# Mutating a minibinder against an ArsR-type helix-turn-helix protein

The target is an HTH arsR-type domain-containing protein, and the sequence used here may represent just one domain of it.

Target sequence: MDFSAMQSGADKAIKLLKAVSNQNRLMILCCLQDKEMSVTELNQILTIPQSSLSQQLAALRNEGLVKTRREAQSIYYSLDSQEVVQLIDLLHAMYCE

The binding site was a largely helical, hydrophobic surface formed by segments near both ends of the target chain. A 63-residue minibinder faced it with two helices.

Starting binder: MSEEEQVRLAGFVVLVGRVLIAELEPDAPEEAARRFRRRAVRYLRRRGDTEAERVFRELWDAQ

This is the structural model for those sequences.
């Protein structure tokens, strides 16, 4: 195993973990596990005001953690990096199983 | 999963636990560490990744 590759991977993982170390962001990302959801659908599950939810989703998109797809008059969010998918899968397996 | 991939997984799980405890549980890190260790071992056992479990325990307990 290349130590330089391990160090680079650890740095990326630390950046990701710090970016999602917010309860609201983590809850949003967990809702998107294996699915896509609109702001309206997320708002029905989460107790976050819709304006704050929209700001959090925009921040997550700008950080490359979620992506969007437009269908009809709705915008759907989904996880946008394999690292985020793997992290959320790990956390779900550890805390919800 | 190869042994090398299992060692990498173990290191990632250690990193996740240490960062999450530092960021989210600064007031009670010893208890948070015990809870995380228990969950991580359970997770790695359910995967059948016996080398990852062993390496995780070694790395975690060395700190």
């Amino acid at each position: 195993m290349d130590f330089s590759a391990m160090q680079s991977g650890a740095d990326k993982a630390i950046k990701l973990l710090k970016a999602v170390s917010n309860q609201n962001r983590l809850m949003i990302l967990c809702c998107l596990q294996d699915k896509e959801m609109s702001v309206t659908e997320l708002n029905q599950i989460l107790t976050i005001p819709q304006s704050s939810l929209s700001q959090q989703l925009a921040a997550l998109r700008n950080e490359g953690l979620v992506k969007t797809r437009r269908e009809a008059q709705s915008i759907y969010y989904s996880l946008d990096s394999q690292e985020v998918v793997q992290l959320i899968d790990l956390l779900h397996a550890m805390y919800c199983e | 999963m190869s042994e090398e991939e299992q060692v990498r997984l173990a290191g990632f799980v250690v990193l996740v636990g240490r960062v999450l405890i530092a960021e989210l549980e600064p007031d009670a890190p010893e208890e948070a560490a015990r809870r995380f260790r228990r969950r991580a071992v359970r997770y790695l056992r359910r995967r059948g990744d016996t080398e990852a479990e062993r390496v995780f325990r070694e790395l975690w307990d060395a700190q």

On the binder's first helix, F12, V13, L15, V16 and V19 covered a patch made of target A10, A13, L17, L87 and L90, while binder E23 and L24 met target S21. On its second helix, F36, R39 and Y43 lay against target L90, A93, M94 and Y95.

All structures, and all verdicts on whether a mutation strengthened, weakened or maintained binding, came from computation rather than measurement. Each mutant was made from, and compared with, the best design up to that point, called the parent.

## 1. Position 4

Mutating E to S at position 4 was expected to leave affinity about the same. Neither side chain made lasting contact with the target from this spot early in the first helix, so the negative charge seemed dispensable. The parent was retained.

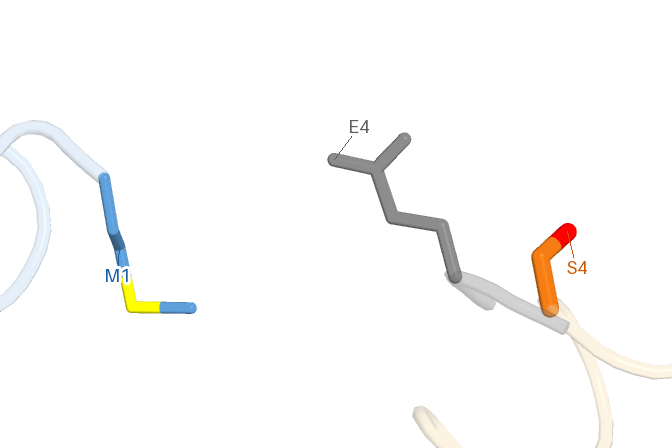
E to S at position 4 is shown with target M1, with the old side chain gray, the new one orange and the target blue. The close-ups each come from a single predicted structure, whose polar contacts are dashed; the text goes by what most predictions agree on, which may be fewer bonds.

## 2. Positions 8 and 16

Together, R to W at position 8 and V to I at position 16 were expected to reduce affinity, and both were dropped. Binder R8 had no stable partner on the target, whereas V16 rested on target L87 and L90. The mutant could not be placed reliably. Isoleucine may have crowded those leucines, but the tryptophan could also have been responsible.

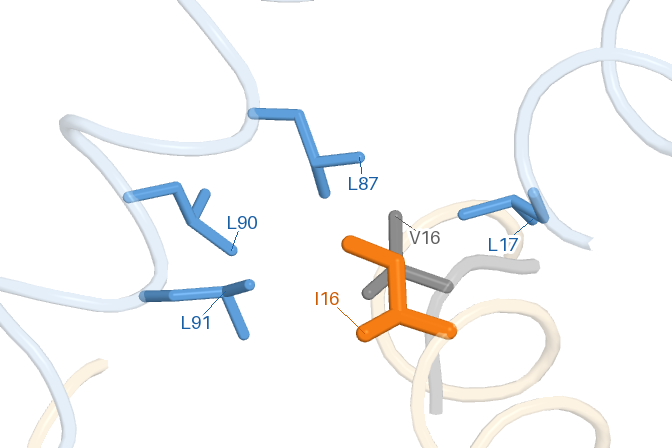
V to I at position 16 is shown with target L17, L87, L90 and L91.

## 3. Position 36

F to H at position 36 was expected to enhance affinity, and this mutant became the parent. Histidine preserved the phenylalanine's contact with target M94 and added a hydrogen bond to target Y95. Elsewhere, binder V13, L20 and R35 gained contacts with target M94, L91 and Y95, respectively. Histidine probably suited this spot because its ring offers both a flat packing face and polar nitrogens.

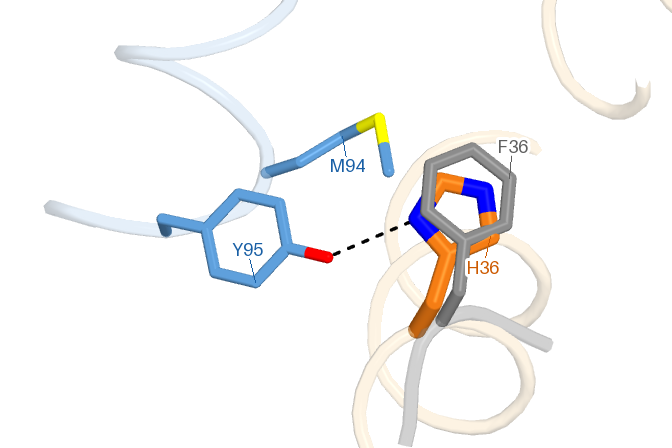
F to H at position 36 is shown with target M94 and Y95.

## 4. Position 40

Changing A to F at position 40 was expected to reduce affinity greatly, so the alanine stayed. This second-helix residue only grazed target M94, and the mutant gave no trustworthy binding arrangement. A light contact need not mean spare room: the ring was probably too bulky to fit.

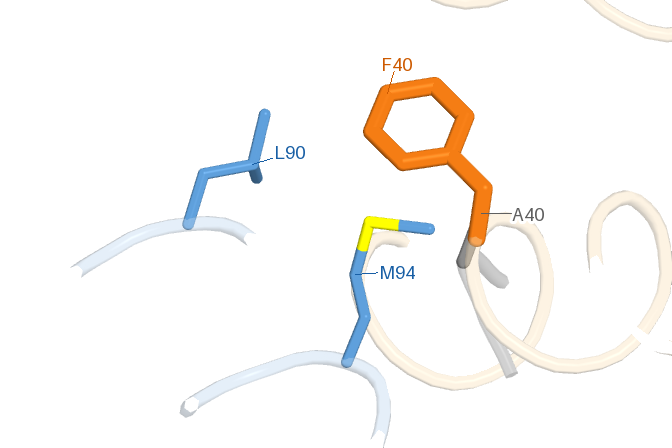
A to F at position 40 is shown with target L90 and M94.

## 5. Position 20

The mutant with L to V at position 20 was expected to have sharply reduced affinity and was discarded. The leucine had spanned target S21 and L91, linking both segments of the site. With valine, the binder's placement was uncertain, perhaps because the shorter side chain could not reach across.

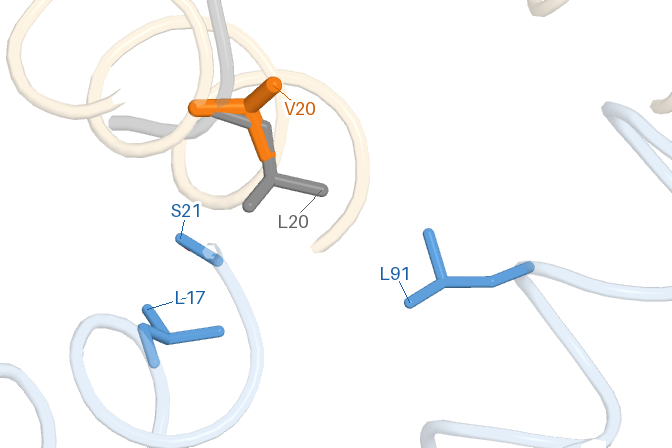
L to V at position 20 is shown with target L17, S21 and L91.

## 6. Positions 19 and 42

Pairing V to F at position 19 with R to H at position 42 was expected to reduce affinity, and neither was kept. Phenylalanine reached beyond target L17 to I14 and K18, and binder R46 gained a salt bridge to target E97. However, histidine lost the arginine's hydrogen bond to the E97 backbone, and binder L15, V16 and R35 parted from target I14, L17 and Y95, respectively. The losses apparently outweighed the gains, though neither mutation could be blamed alone.

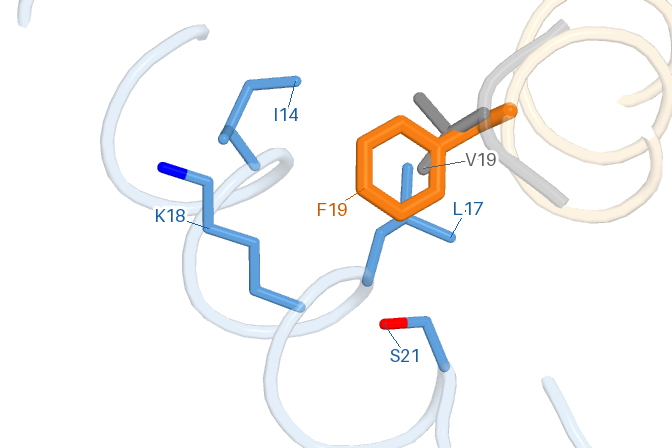
V to F at position 19 is shown with target I14, L17, K18 and S21.

## 7. Positions 20 and 28

L to M at position 20, with A to N at position 28, was expected to preserve affinity, leaving the parent in place. Methionine held on to target L91 but traded S21 for L17 and L26, while binder F12 picked up target L87. Position 28, in a binder loop, had no persistent target contact in either form. The new packing looked like an even exchange.

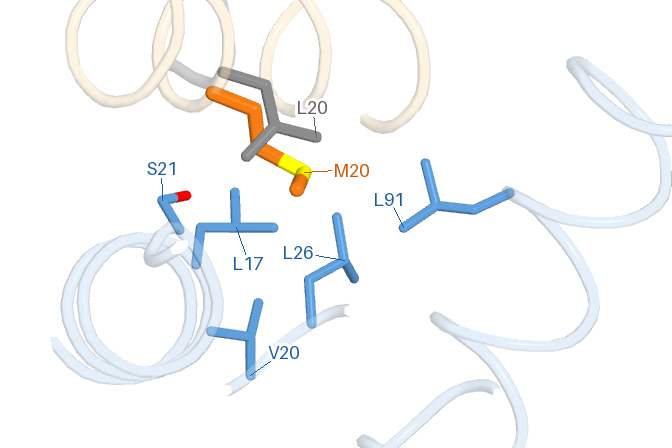
L to M at position 20 is shown with target L17, V20, S21, L26 and L91.

## 8. Positions 42 and 46

R to E at position 42 and R to L at position 46 were jointly expected to reduce affinity and were set aside. Binder R42's hydrogen bond to the target E97 backbone disappeared, as did R46's faint contact with target A93 and E97. Binder R35 also left target Y95. Making this helix less positive near an acidic residue and the target's C-terminus may have been unfavorable.

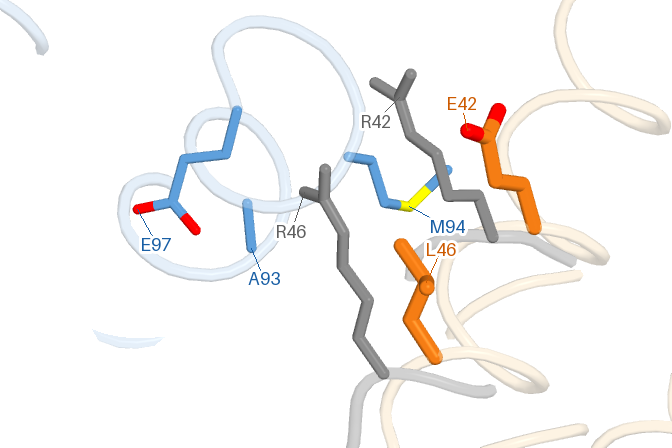
R to E at position 42 and R to L at position 46 are shown with target A93, M94 and E97.

## 9. Positions 15 and 36

Combining L to M at position 15 with H to I at position 36 was expected to reduce affinity greatly, so the parent stood. The binder shifted, and its residue 15 moved from target I14 and L17 to A13. Isoleucine merely brushed target M94 and Y95, without the hydrogen bond. Despite some new packing elsewhere, binder V13 lost target M94, and binder L20 and E23 lost target S21. Removing the histidine plausibly contributed, but its effect was not isolated.

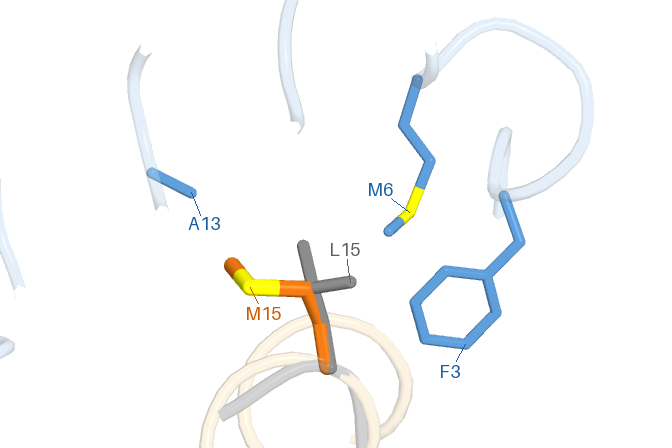
L to M at position 15 is shown with target F3, M6 and A13, with the old binder overlaid on the new pose.

## 10. Position 23

With E to A at position 23, affinity was expected to hold steady, and the mutation was not adopted. Alanine still touched target S21, and binder R46 formed a salt bridge with target E97. The contact with the serine apparently did not require glutamate's length or charge.

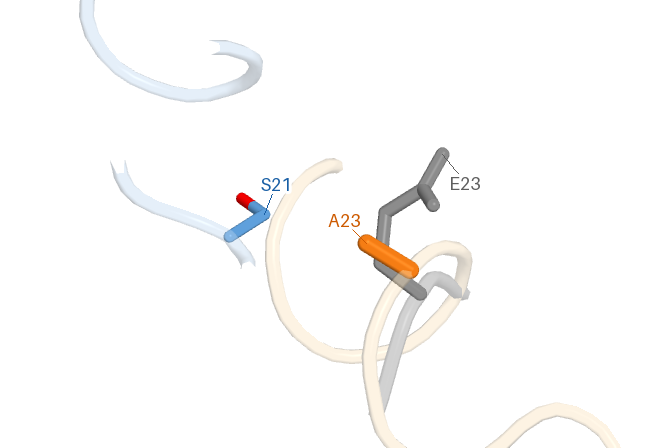
E to A at position 23 is shown with target S21.

## 11. Positions 35 and 39

R to G at position 35 plus R to Q at position 39 was expected to reduce affinity severely, and the pair was rejected. Both arginines had leaned on target Y95, with binder R39 also hydrogen bonding to its backbone and touching target M94. No dependable complex emerged for the mutant. Lost packing could explain this, as could glycine's tendency to destabilize helices.

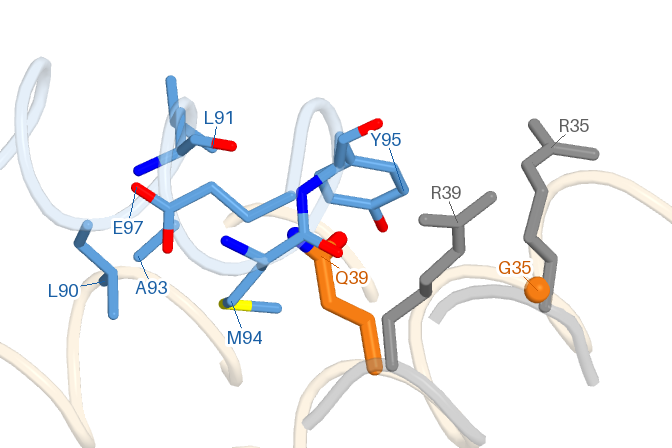
R to G at position 35 and R to Q at position 39 are overlaid on the parent's pose, with target residues including M94 and Y95.

## 12. Positions 16 and 19

A mutant carrying V to F at position 16 and V to A at position 19 was expected to have greatly reduced affinity and went no further. Both valines had contacted target L17, and binder V16 also met target L87. The mutant's position on the target was unresolved. Phenylalanine may have overfilled one space, or alanine may have left a gap in the other.

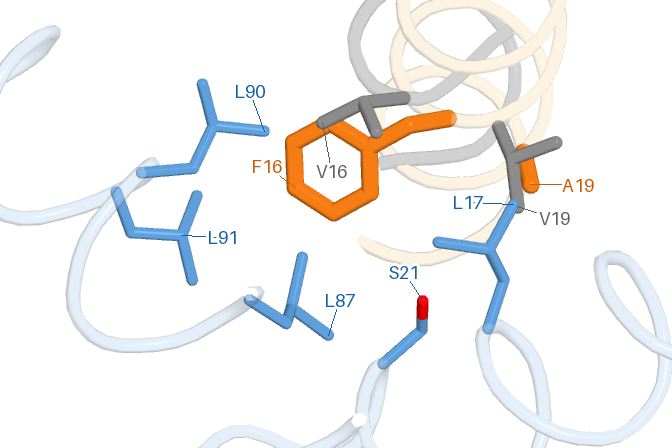
V to F at position 16 and V to A at position 19 are shown with target L17, S21, L87, L90 and L91.

## 13. Positions 20 and 22

L to M at position 20 and A to P at position 22 were expected to enhance affinity greatly, and both entered the parent. Methionine kept target S21 and L91 and added L17. Binder F12 gained target L17 and L87, and binder I21 reached target Y95. In exchange, binder L15 lost target L17, V16 lost target L87, and R42 lost its hydrogen bond to target E97.

Like the alanine before it, proline made no consistent target contact. Since the same methionine had brought no clear benefit in mutant 7, proline may have helped by reshaping the end of the first helix, although it was never tested alone.

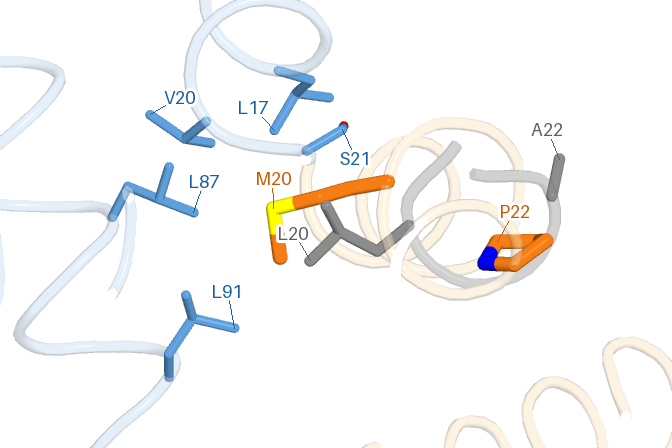
L to M at position 20 and A to P at position 22 are shown with target L17, V20, S21, L87 and L91.

## 14. Position 42

R to M at position 42 was expected to make little difference to affinity, so the arginine remained. In this parent it only skimmed target M94 and E97, and methionine found no regular partner. There was probably little left to lose.

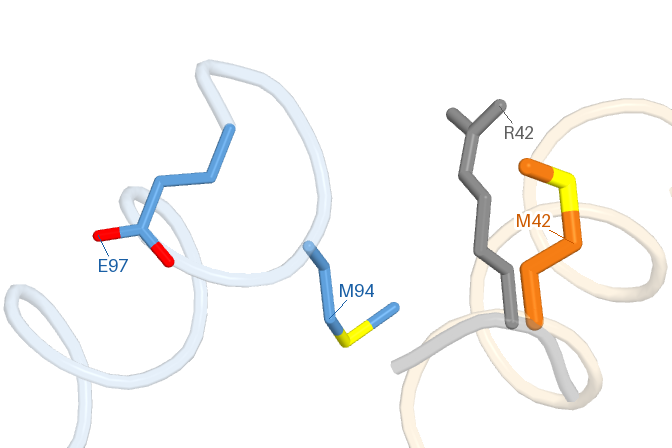
R to M at position 42 is shown with target M94 and E97.

## 15. Positions 20 and 21

M to L at position 20, alongside I to A at position 21, was expected to reduce affinity, and neither was carried forward. Leucine retained the methionine's partners and added target V20. Alanine, however, lost the isoleucine's contact with target Y95, and binder L24 came away from target S21 and N22. These losses offered a likely explanation without separating the two mutations.

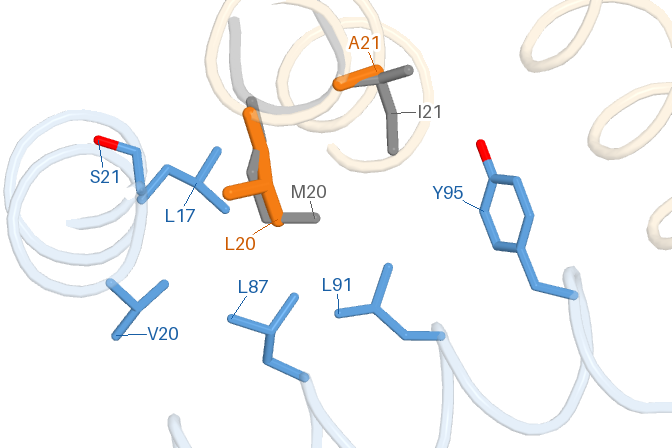
M to L at position 20 and I to A at position 21 are shown with target L17, V20, S21, L87, L91 and Y95.

## 16. Positions 15 and 36

Introducing L to F at position 15 and H to M at position 36 was expected to reduce affinity sharply, and the parent was kept. Binder L15 had only glanced off target A13 and L17, while H36 contacted target M94 and hydrogen bonded to Y95. The mutant yielded no credible pose. As in mutant 9, losing that hydrogen bond was a plausible cause, but position 15 had again changed too.

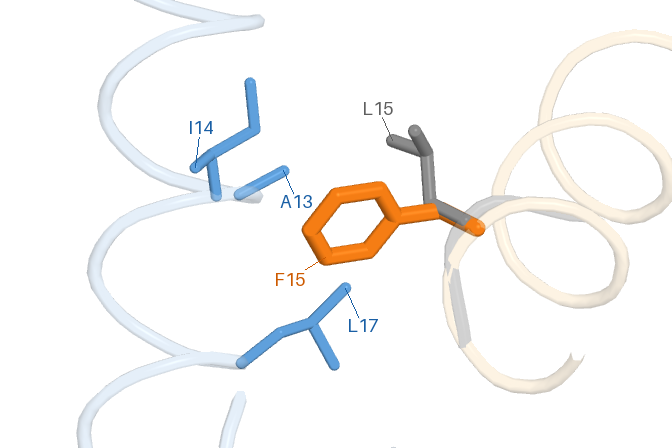
L to F at position 15 is overlaid on the parent's pose, with target A13, I14 and L17.

## 17. Positions 43 and 46

Y to K at position 43 with R to L at position 46 was expected to reduce affinity greatly, and both were abandoned. The tyrosine had covered target L90, A93 and M94, and the arginine had hydrogen bonded to the A93 backbone. The mutant could not be positioned with confidence. A charged lysine was probably a poor substitute for a ring on this hydrophobic patch.

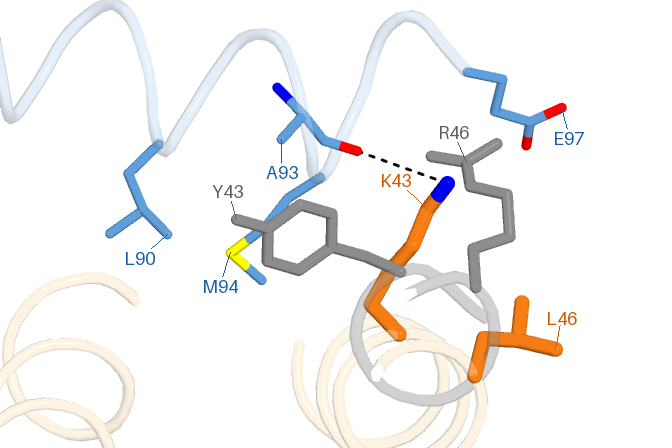
Y to K at position 43 and R to L at position 46 are shown with target L90, A93, M94 and E97.

## 18. Position 46

Mutating R to K at position 46 was expected to maintain affinity, and the parent did not change. Lysine gave up the hydrogen bond to the target A93 backbone and lightly touched target E97. That bond thus seemed dispensable, at least while the positive charge remained.

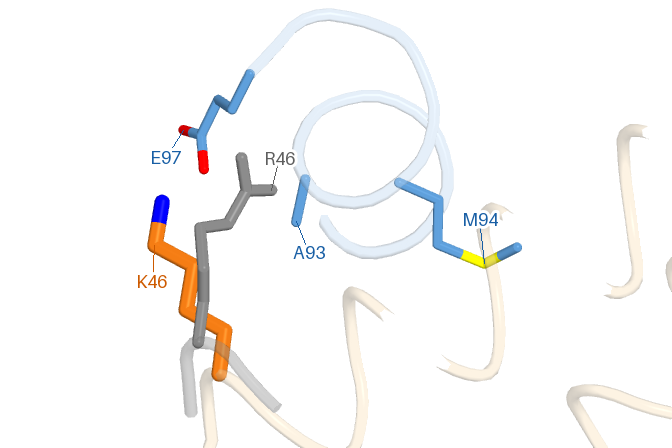
R to K at position 46 is shown with target A93, M94 and E97.

## 19. Positions 16 and 39

V to A at position 16 and R to M at position 39 were expected to enhance affinity, and both were adopted. Alanine still met target L17, which binder L15 regained. Methionine stayed against target Y95 but lacked the arginine's backbone hydrogen bonds and packing with target M94. Binder M20, I21 and H36 also lost packing with target S21, Y95 and M94, respectively. The contacts did not explain the improvement, and neither mutation could be credited alone.

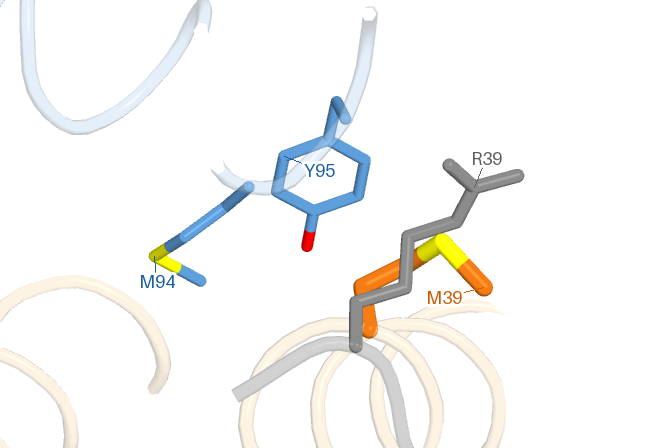
R to M at position 39 is shown with target M94 and Y95.

## The final design

Mutant 19 was the best overall, with a confidently modelled interface and an expected affinity far above that of the starting binder. It carried V to A at position 16, L to M at position 20, A to P at position 22, F to H at position 36 and R to M at position 39.

Final binder: MSEEEQVRLAGFVVLAGRVMIPELEPDAPEEAARRHRRMAVRYLRRRGDTEAERVFRELWDAQ

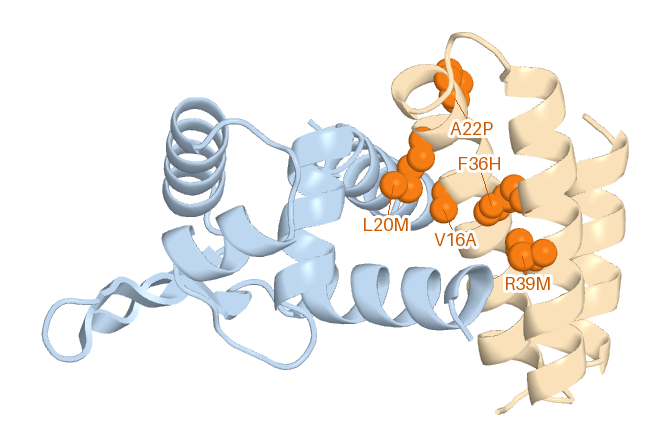
The final complex is shown with the target pale blue, the binder pale orange and side chains that differ from the start as orange spheres.

## What this target wants from a binder

The predictions favored a hydrophobic face on the binder's first helix: an aromatic F12 over target A13, L17, L87 and L90, aliphatic side chains at 15 and 19 and a small one at 16 around target L17, and a long one at 20 reaching target L91. M20 was favored together with P22, and A16 together with M39.

On the second helix, they favored histidine at 36 for hydrogen bonding to target Y95, the only gain traced to a single mutation. Long side chains at binder positions 35 and 39 lay against that same tyrosine, while the ring of binder Y43 covered target L90, A93 and M94. Binder positions 42 and 46 each tolerated a substitution, but removing both positive charges was disfavored.

The clearest things to avoid were a bulky ring at binder position 40 and a short valine at 20. Paired mutations argued, less directly, against enlarging residue 16, putting glycine at 35, making residue 36 aliphatic or replacing the ring at 43 with a charge.